The target was RNA pseudouridylate synthase from Mycoplasmatota.

Target sequence: MTATERLKVLYEDNHLIVAVKEPDVLSQGDASGDVDMTTIIKEYIKEKYHKPGGVYLGLVSRLDRRVGGLMVFARTSKAAARFSRAIRDREFRKDYLAIVAGETNASGELTDYLVKTRKQGRMVATAAESADETARLATLKYRKIKTFRYDGKIFSVLLVNLVTGRYNQIRAQLALAGHPIVGDFKYGYRGNNYDDRLGLFCCRLAFRHPTTNALLDIRRLPSGWLWGNMEDDQIEFE

Starting minibinder sequence: SFLEQVKQAKRDLNQVLFSVVKRIREIRRKYGHGFHPERERLQKIIFHALKGIMALNAAIEELEALEAQ

In silico complex, binder last:
Amino acid sequence: MTATERLKVLYEDNHLIVAVKEPDVLSQGDASGDVDMTTIIKEYIKEKYHKPGGVYLGLVSRLDRRVGGLMVFARTSKAAARFSRAIRDREFRKDYLAIVAGETNASGELTDYLVKTRKQGRMVATAAESADETARLATLKYRKIKTFRYDGKIFSVLLVNLVTGRYNQIRAQLALAGHPIVGDFKYGYRGNNYDDRLGLFCCRLAFRHPTTNALLDIRRLPSGWLWGNMEDDQIEFE
Amino acid sequence: SFLEQVKQAKRDLNQVLFSVVKRIREIRRKYGHGFHPERERLQKIIFHALKGIMALNAAIEELEALEAQ
């Protein structure tokens, strides 16, 4: 089964596509040549609509390689520009589900200044030690959905709303708060992750349609592994 | 110019916010992640400062549009 045949599309029209990124798929191609969502979706469009020439596809936002979940792509440059404005104006909502080590507060708001640094040949986001131009303000809000015990350890499932979108932001901020994401060894998770998975998933995108202004509120829950059956949790989105 | 004055105000507010965030990190290192009265107060300051940053960003956007005319 080809990558385009496995593509899960949740919403599609002439202006945009919302699809699911699987873990370990790049958002956009790089020098590695590894599989990426932009290429997959361009091929999907060419096949579905029998396009003879090049296909425009605007990347609205990125997910880290290991992070699965919802992504929106613009099919026109006009839609891409309107998405960019909506993001700047905080009129573009992204929510994530995270499984973290330990028991968190029922809710919280994390604010940090993050800087990208290189450690052991990998880029990581760390707390800035100075207020210079490389430090980026990073803010997120969370609400705890549940706490559970597994293998004698306590975990929390958080619904996370991004206020800003910095490099590895959720992973870094949760680790700085003392609650690293399960499987996130780069950010200090230590212990068994019970599979080769990262406990972070983009579960909701909500925004105004770029031409009709209709509200689109698109949701998908992760399943299996430590997520279990998230449908049973009856999550209420804000 | 108005634009430069607003940008300077934003930089100043970011410096204050950075200092508050740094102090919260120090409290977390020393006393852990549980309740601490100073941290709770500092979190309220962050909440208000973030609203200020958002307002200044909006003002900057309007001023940039005006200067582009």

All structures and binding effects described here were computed, not measured.

The first variant combined L17A in the binder's first helix with F47R in its second, and was predicted to bind far better than the start. The starting design could not be placed reliably on the target, whereas A17 now rested against target Y113 and R47 formed a salt bridge with target E109. A closer fit to the tyrosine, the new charge pair, or both may have been responsible. This variant became the running best.

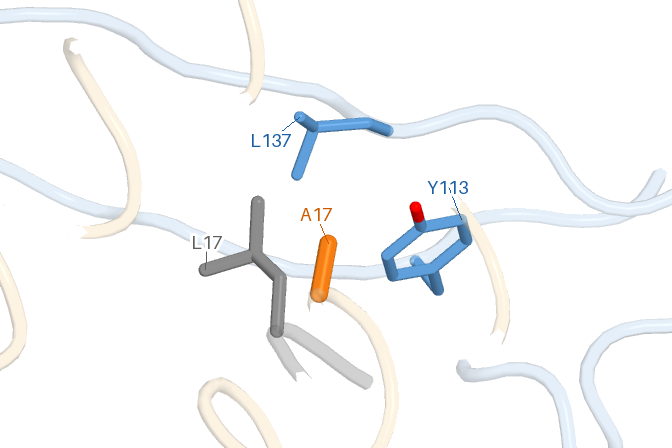
L17A is shown with target Y113 and L137, with the old side chain in gray, the new one in orange and target residues in blue. Here and below, any dashes link polar atoms that lie close in one sampled model; a bond that most other predictions lack is treated as absent in the text.

With Q43R and E61D, both in the second helix, predicted binding was worse. R43 kept the glutamine's packing and backbone hydrogen bond with target E109 but lost its hydrogen bond to target T111. E61 had formed a salt bridge with target R88, which the shorter aspartate scarcely reached. Either mutation could have contributed, and neither was kept.

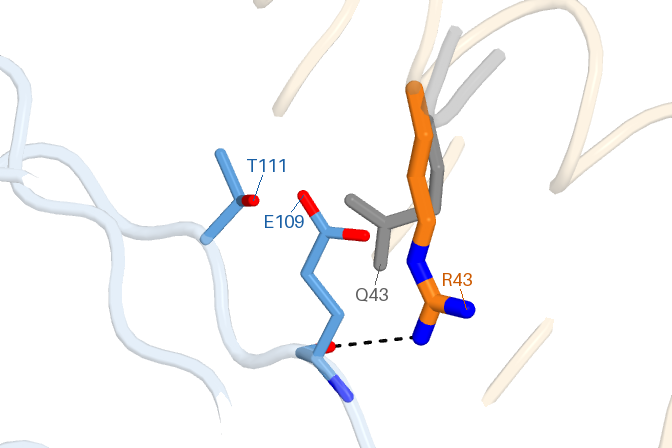
Q43R is shown with target E109 and T111.

A17I and R28K, both in the first helix, gave a variant predicted to bind far worse than the running best. No reliable complex emerged. Branched isoleucine may have crowded target Y113 where alanine had fitted, or lysine may have failed to reproduce arginine's salt bridge with target D112.

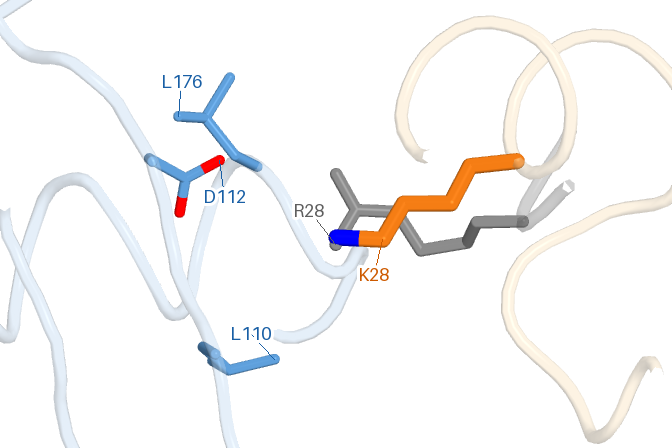
R28K is shown with target L110, D112 and L176.

The variant carrying A17M and I53Y was predicted to bind far worse. M17 still lay against target Y113, but Y53, in the second helix, lost isoleucine's marginal contact with target Y113 and L137. Binder I46 also came away from target T111 and L137, and binder L50 from target T164. The added bulk may have lifted that helix off the surface.

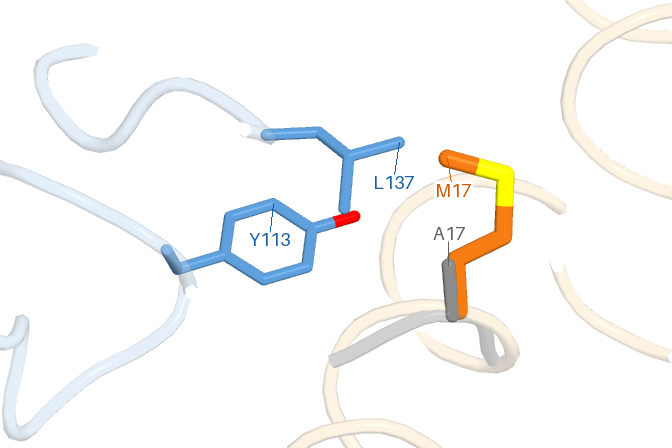
A17M is shown with target Y113 and L137.

H33G, in the binder's loop, together with E61R was predicted to bind better. G33 kept its backbone hydrogen bond to target N105 while giving up histidine's contacts with target A177. R61 packed against R88 in a target helix, replacing a salt bridge with a pair of like charges. These contacts did not explain the gain. Both mutations entered the running best.

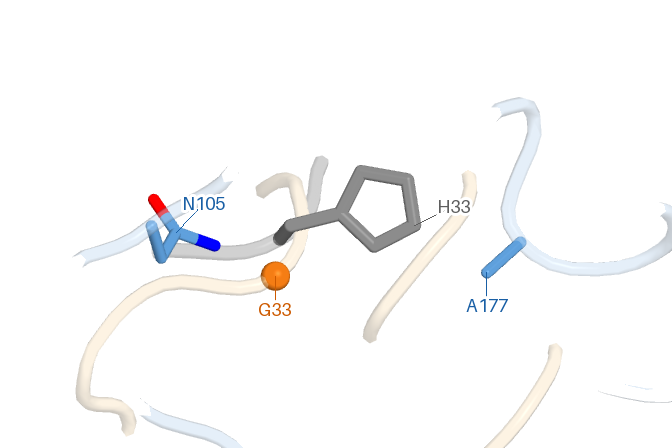
H33G is shown with target N105 and A177.

Introducing R25E and R28I into the first helix made predicted binding far worse. In the running best, R25 only grazed target D112 and A127, and R28 now only grazed target L110 and A177. E25 placed a negative charge near target D112, while I28 made no lasting contact. Removing two positive charges and adding a negative one near that aspartate plausibly caused repulsion.

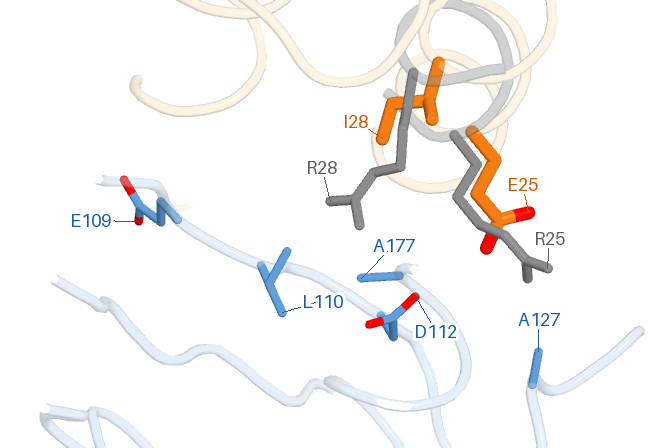
R25E and R28I are shown with target E109, L110, D112, A127 and A177.

A variant with G33Q and Q43L was predicted to bind about as well as the running best, which it did not replace. Q33 retained the backbone hydrogen bond to target N105 and added a bond to the backbone of target A177. L43 still packed against target E109, but its nonpolar side chain lost the hydrogen bonds to that residue's backbone and to target T111. The effects may have been small or may have cancelled.

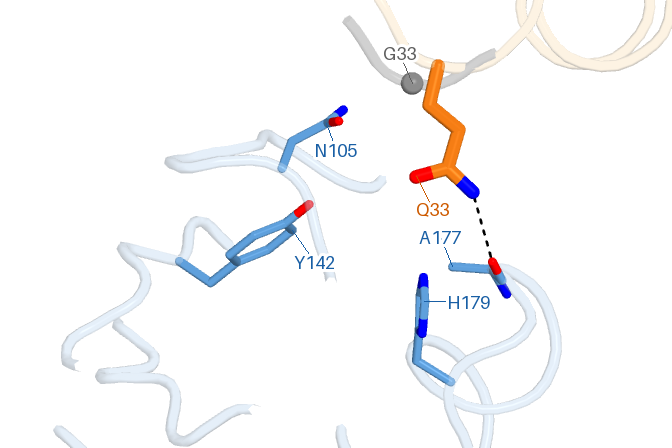
G33Q is shown with target N105, Y142, A177 and H179.

The first-helix pair N14E and R28E was predicted to bind worse. E14 preserved asparagine's hydrogen bonds and packing with target Y113, while E28 lost arginine's light contacts. Elsewhere, binder R11 lost its salt bridge with target E133, and binder R39 gained a hydrogen bond to the backbone of target E109. An acidic residue at position 28 may have been poorly suited to the region around target D112.

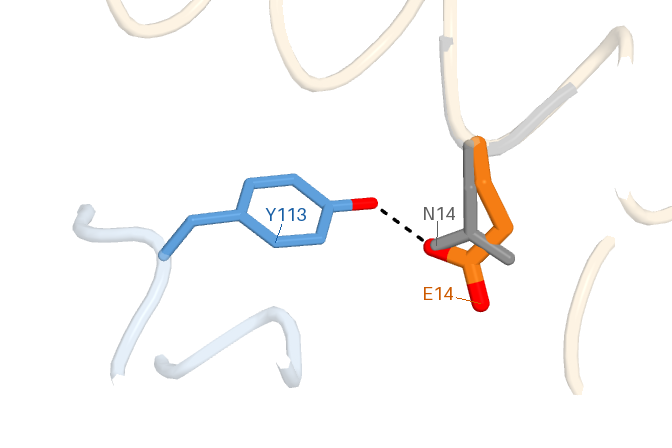
N14E is shown with target Y113.

For N14Y with G33Y, predicted binding was far worse. Both tyrosines added contacts, Y14 with target R136 and L137, and Y33 with target L110, L176 and A177. Binder R25 also bonded to the backbone of target A128. However, position 14 lost its side-chain hydrogen bond to target Y113, and binder R11, A17 and F18 lost contact with target E133, Y113 and E129, respectively. The large rings appeared to gain their contacts at the expense of the first helix's fit.

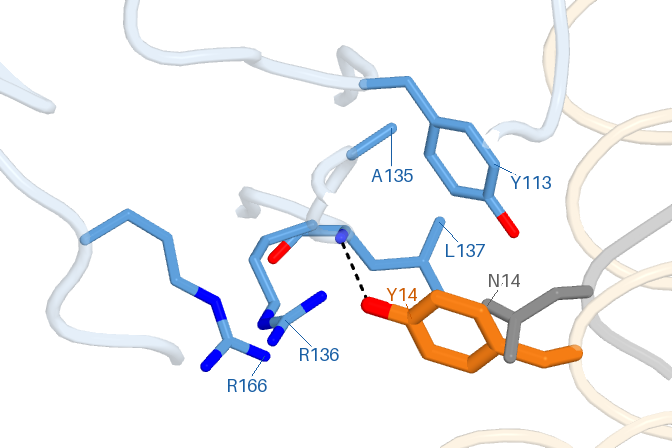
N14Y is shown with target Y113, A135, R136, L137 and R166.

V21H combined with R47Y was predicted to bind far worse, and the binder's position became uncertain. V21, in the first helix, had nestled against the target strand at T111, D112 and Y113, where a larger, polar histidine might not fit. Tyrosine could not replace the salt bridge from R47 to target E109. Either change could have accounted for the decline.

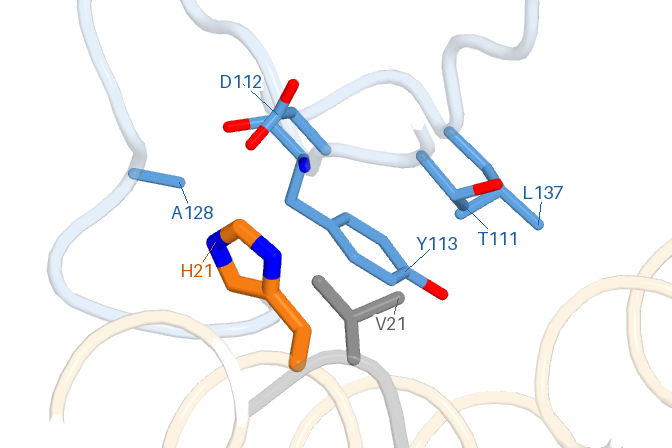
V21H is shown with target T111, D112, Y113, A128 and L137.

N14H and R28H left predicted binding essentially unchanged and were not carried forward. H14 reproduced asparagine's hydrogen bonds and packing with target Y113, and H28 settled against target A177, which arginine had only brushed. The salt bridge between binder R11 and target E133 disappeared here too, suggesting that its loss alone did not explain the earlier declines.

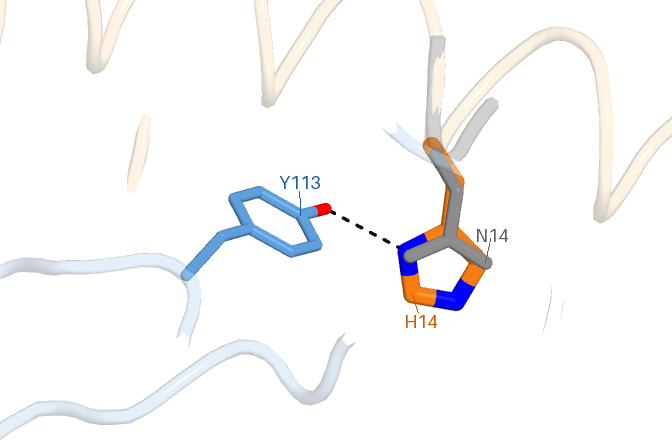
N14H is shown with target Y113.

The variant bearing N14D and M54D was predicted to bind better and became the running best. D14 kept the hydrogen bonds to target Y113, though not the packing. In the second helix, M54 had leaned on target D89 and R90, whereas D54 formed a salt bridge with R90, a loop residue that binder L50 now also contacted. This charge pairing was a plausible source of the gain, although neither mutation was tested alone.

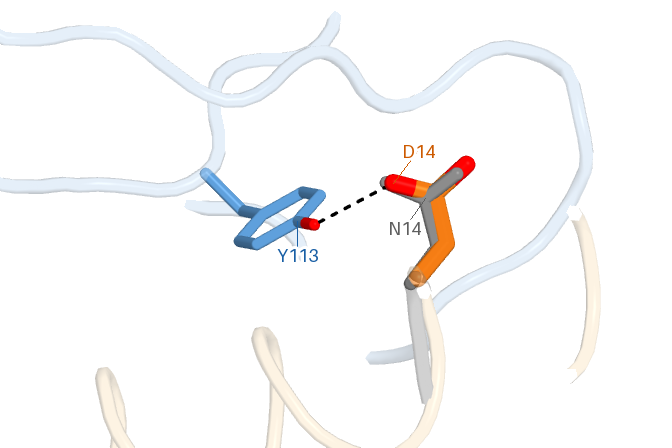
N14D is shown with target Y113.

With V21L and I46E, the design was predicted to bind far worse and adopted no dependable binding arrangement. V21 had fitted against target T111, D112 and Y113, and I46 against target T111 and L137. Leucine may have been too large for the valine's site, or glutamate may have been costly to bury beside the nonpolar target L137.

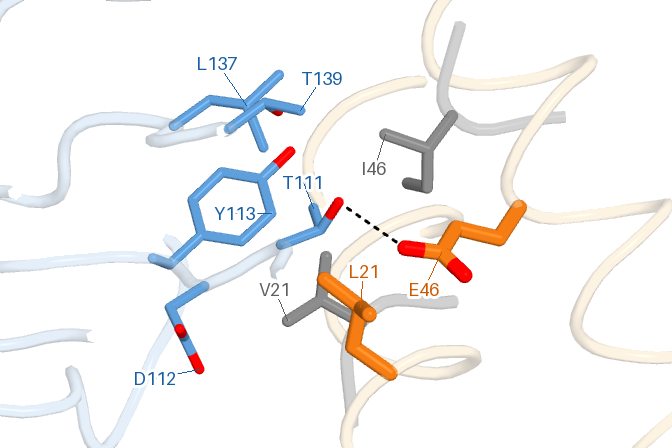
V21L and I46E are shown with target T111, D112, Y113, L137 and T139.

R41E and I46A, both in the second helix, made little difference to predicted binding, so the running best stood. Position 41 had no persistent target contact with either charge. A46 only skimmed target T111 and L137, against which isoleucine had packed, suggesting that full packing there was dispensable.

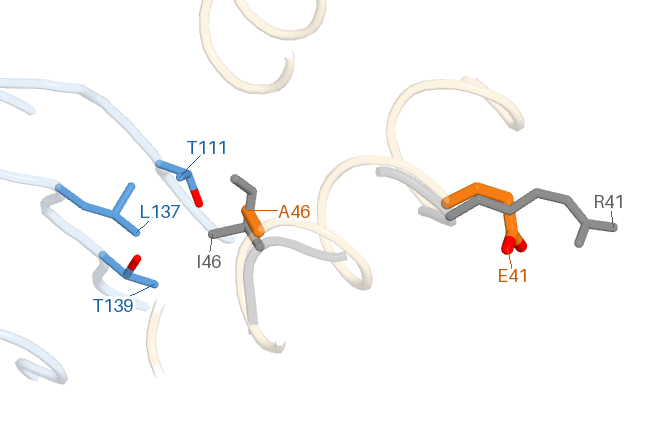
I46A and R41E are shown with target T111, L137 and T139.

The combination of Q43N and H48A was predicted to bind about the same and was not retained. The shorter N43 still touched target E109 but lost glutamine's hydrogen bonds, and position 48 engaged the target neither before nor after. Binder R28 exchanged a salt bridge with target D112, present again in the running best, for contacts with target A177. As with Q43L, the hydrogen bonds at position 43 appeared nonessential.

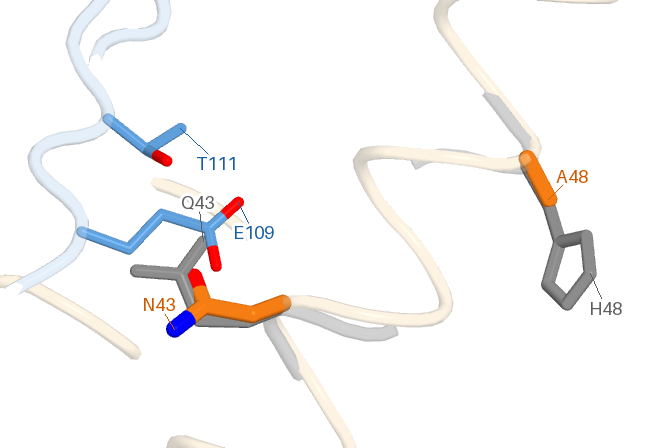
Q43N and H48A are shown with target E109 and T111.

The best design overall carried N14D, L17A, H33G, F47R, M54D and E61R. Its interface was modelled with confidence, and it was predicted to bind far better than the start.

Final sequence: SFLEQVKQAKRDLDQVAFSVVKRIREIRRKYGGGFHPERERLQKIIRHALKGIDALNAAIRELEALEAQ

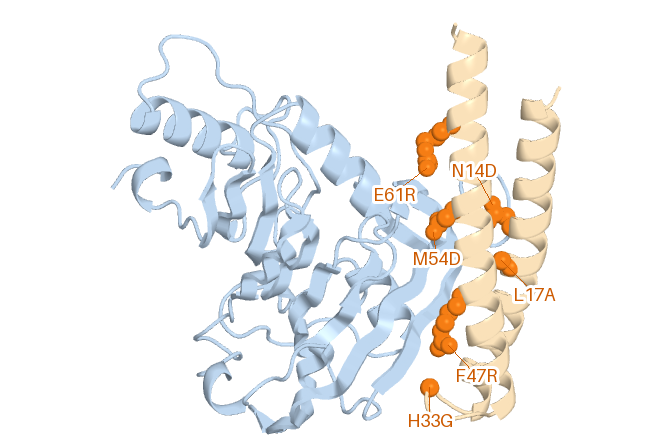
The whole final complex is shown with the target in pale blue, the binder in pale orange and side chains that differ from the start as orange spheres.

Because mutations came in pairs, preferences at single positions remained inferences. The predictions favored a first helix fitted closely to the target strand from T111 to Y113, with a hydrogen-bonding side chain such as aspartate at binder position 14, a small alanine at 17 and a compact valine at 21. Binder F18 covered target Y113 and the loop from A128 to A131, and binder L50 met target R90, L137 and T164, although neither was varied.

Around this core, the predictions favored complementary charges, with binder R47 facing target E109, binder D54 facing target R90, and binder R25 and R28 near target D112. Binder G33 and R61 were favored together for no evident reason, while positions 41, 43, 46 and 48 each tolerated some change. The predictions argued against larger side chains at 17 and 21, tyrosines at 14 and 33 together, acidic residues near target D112, and possibly a buried charge at 46.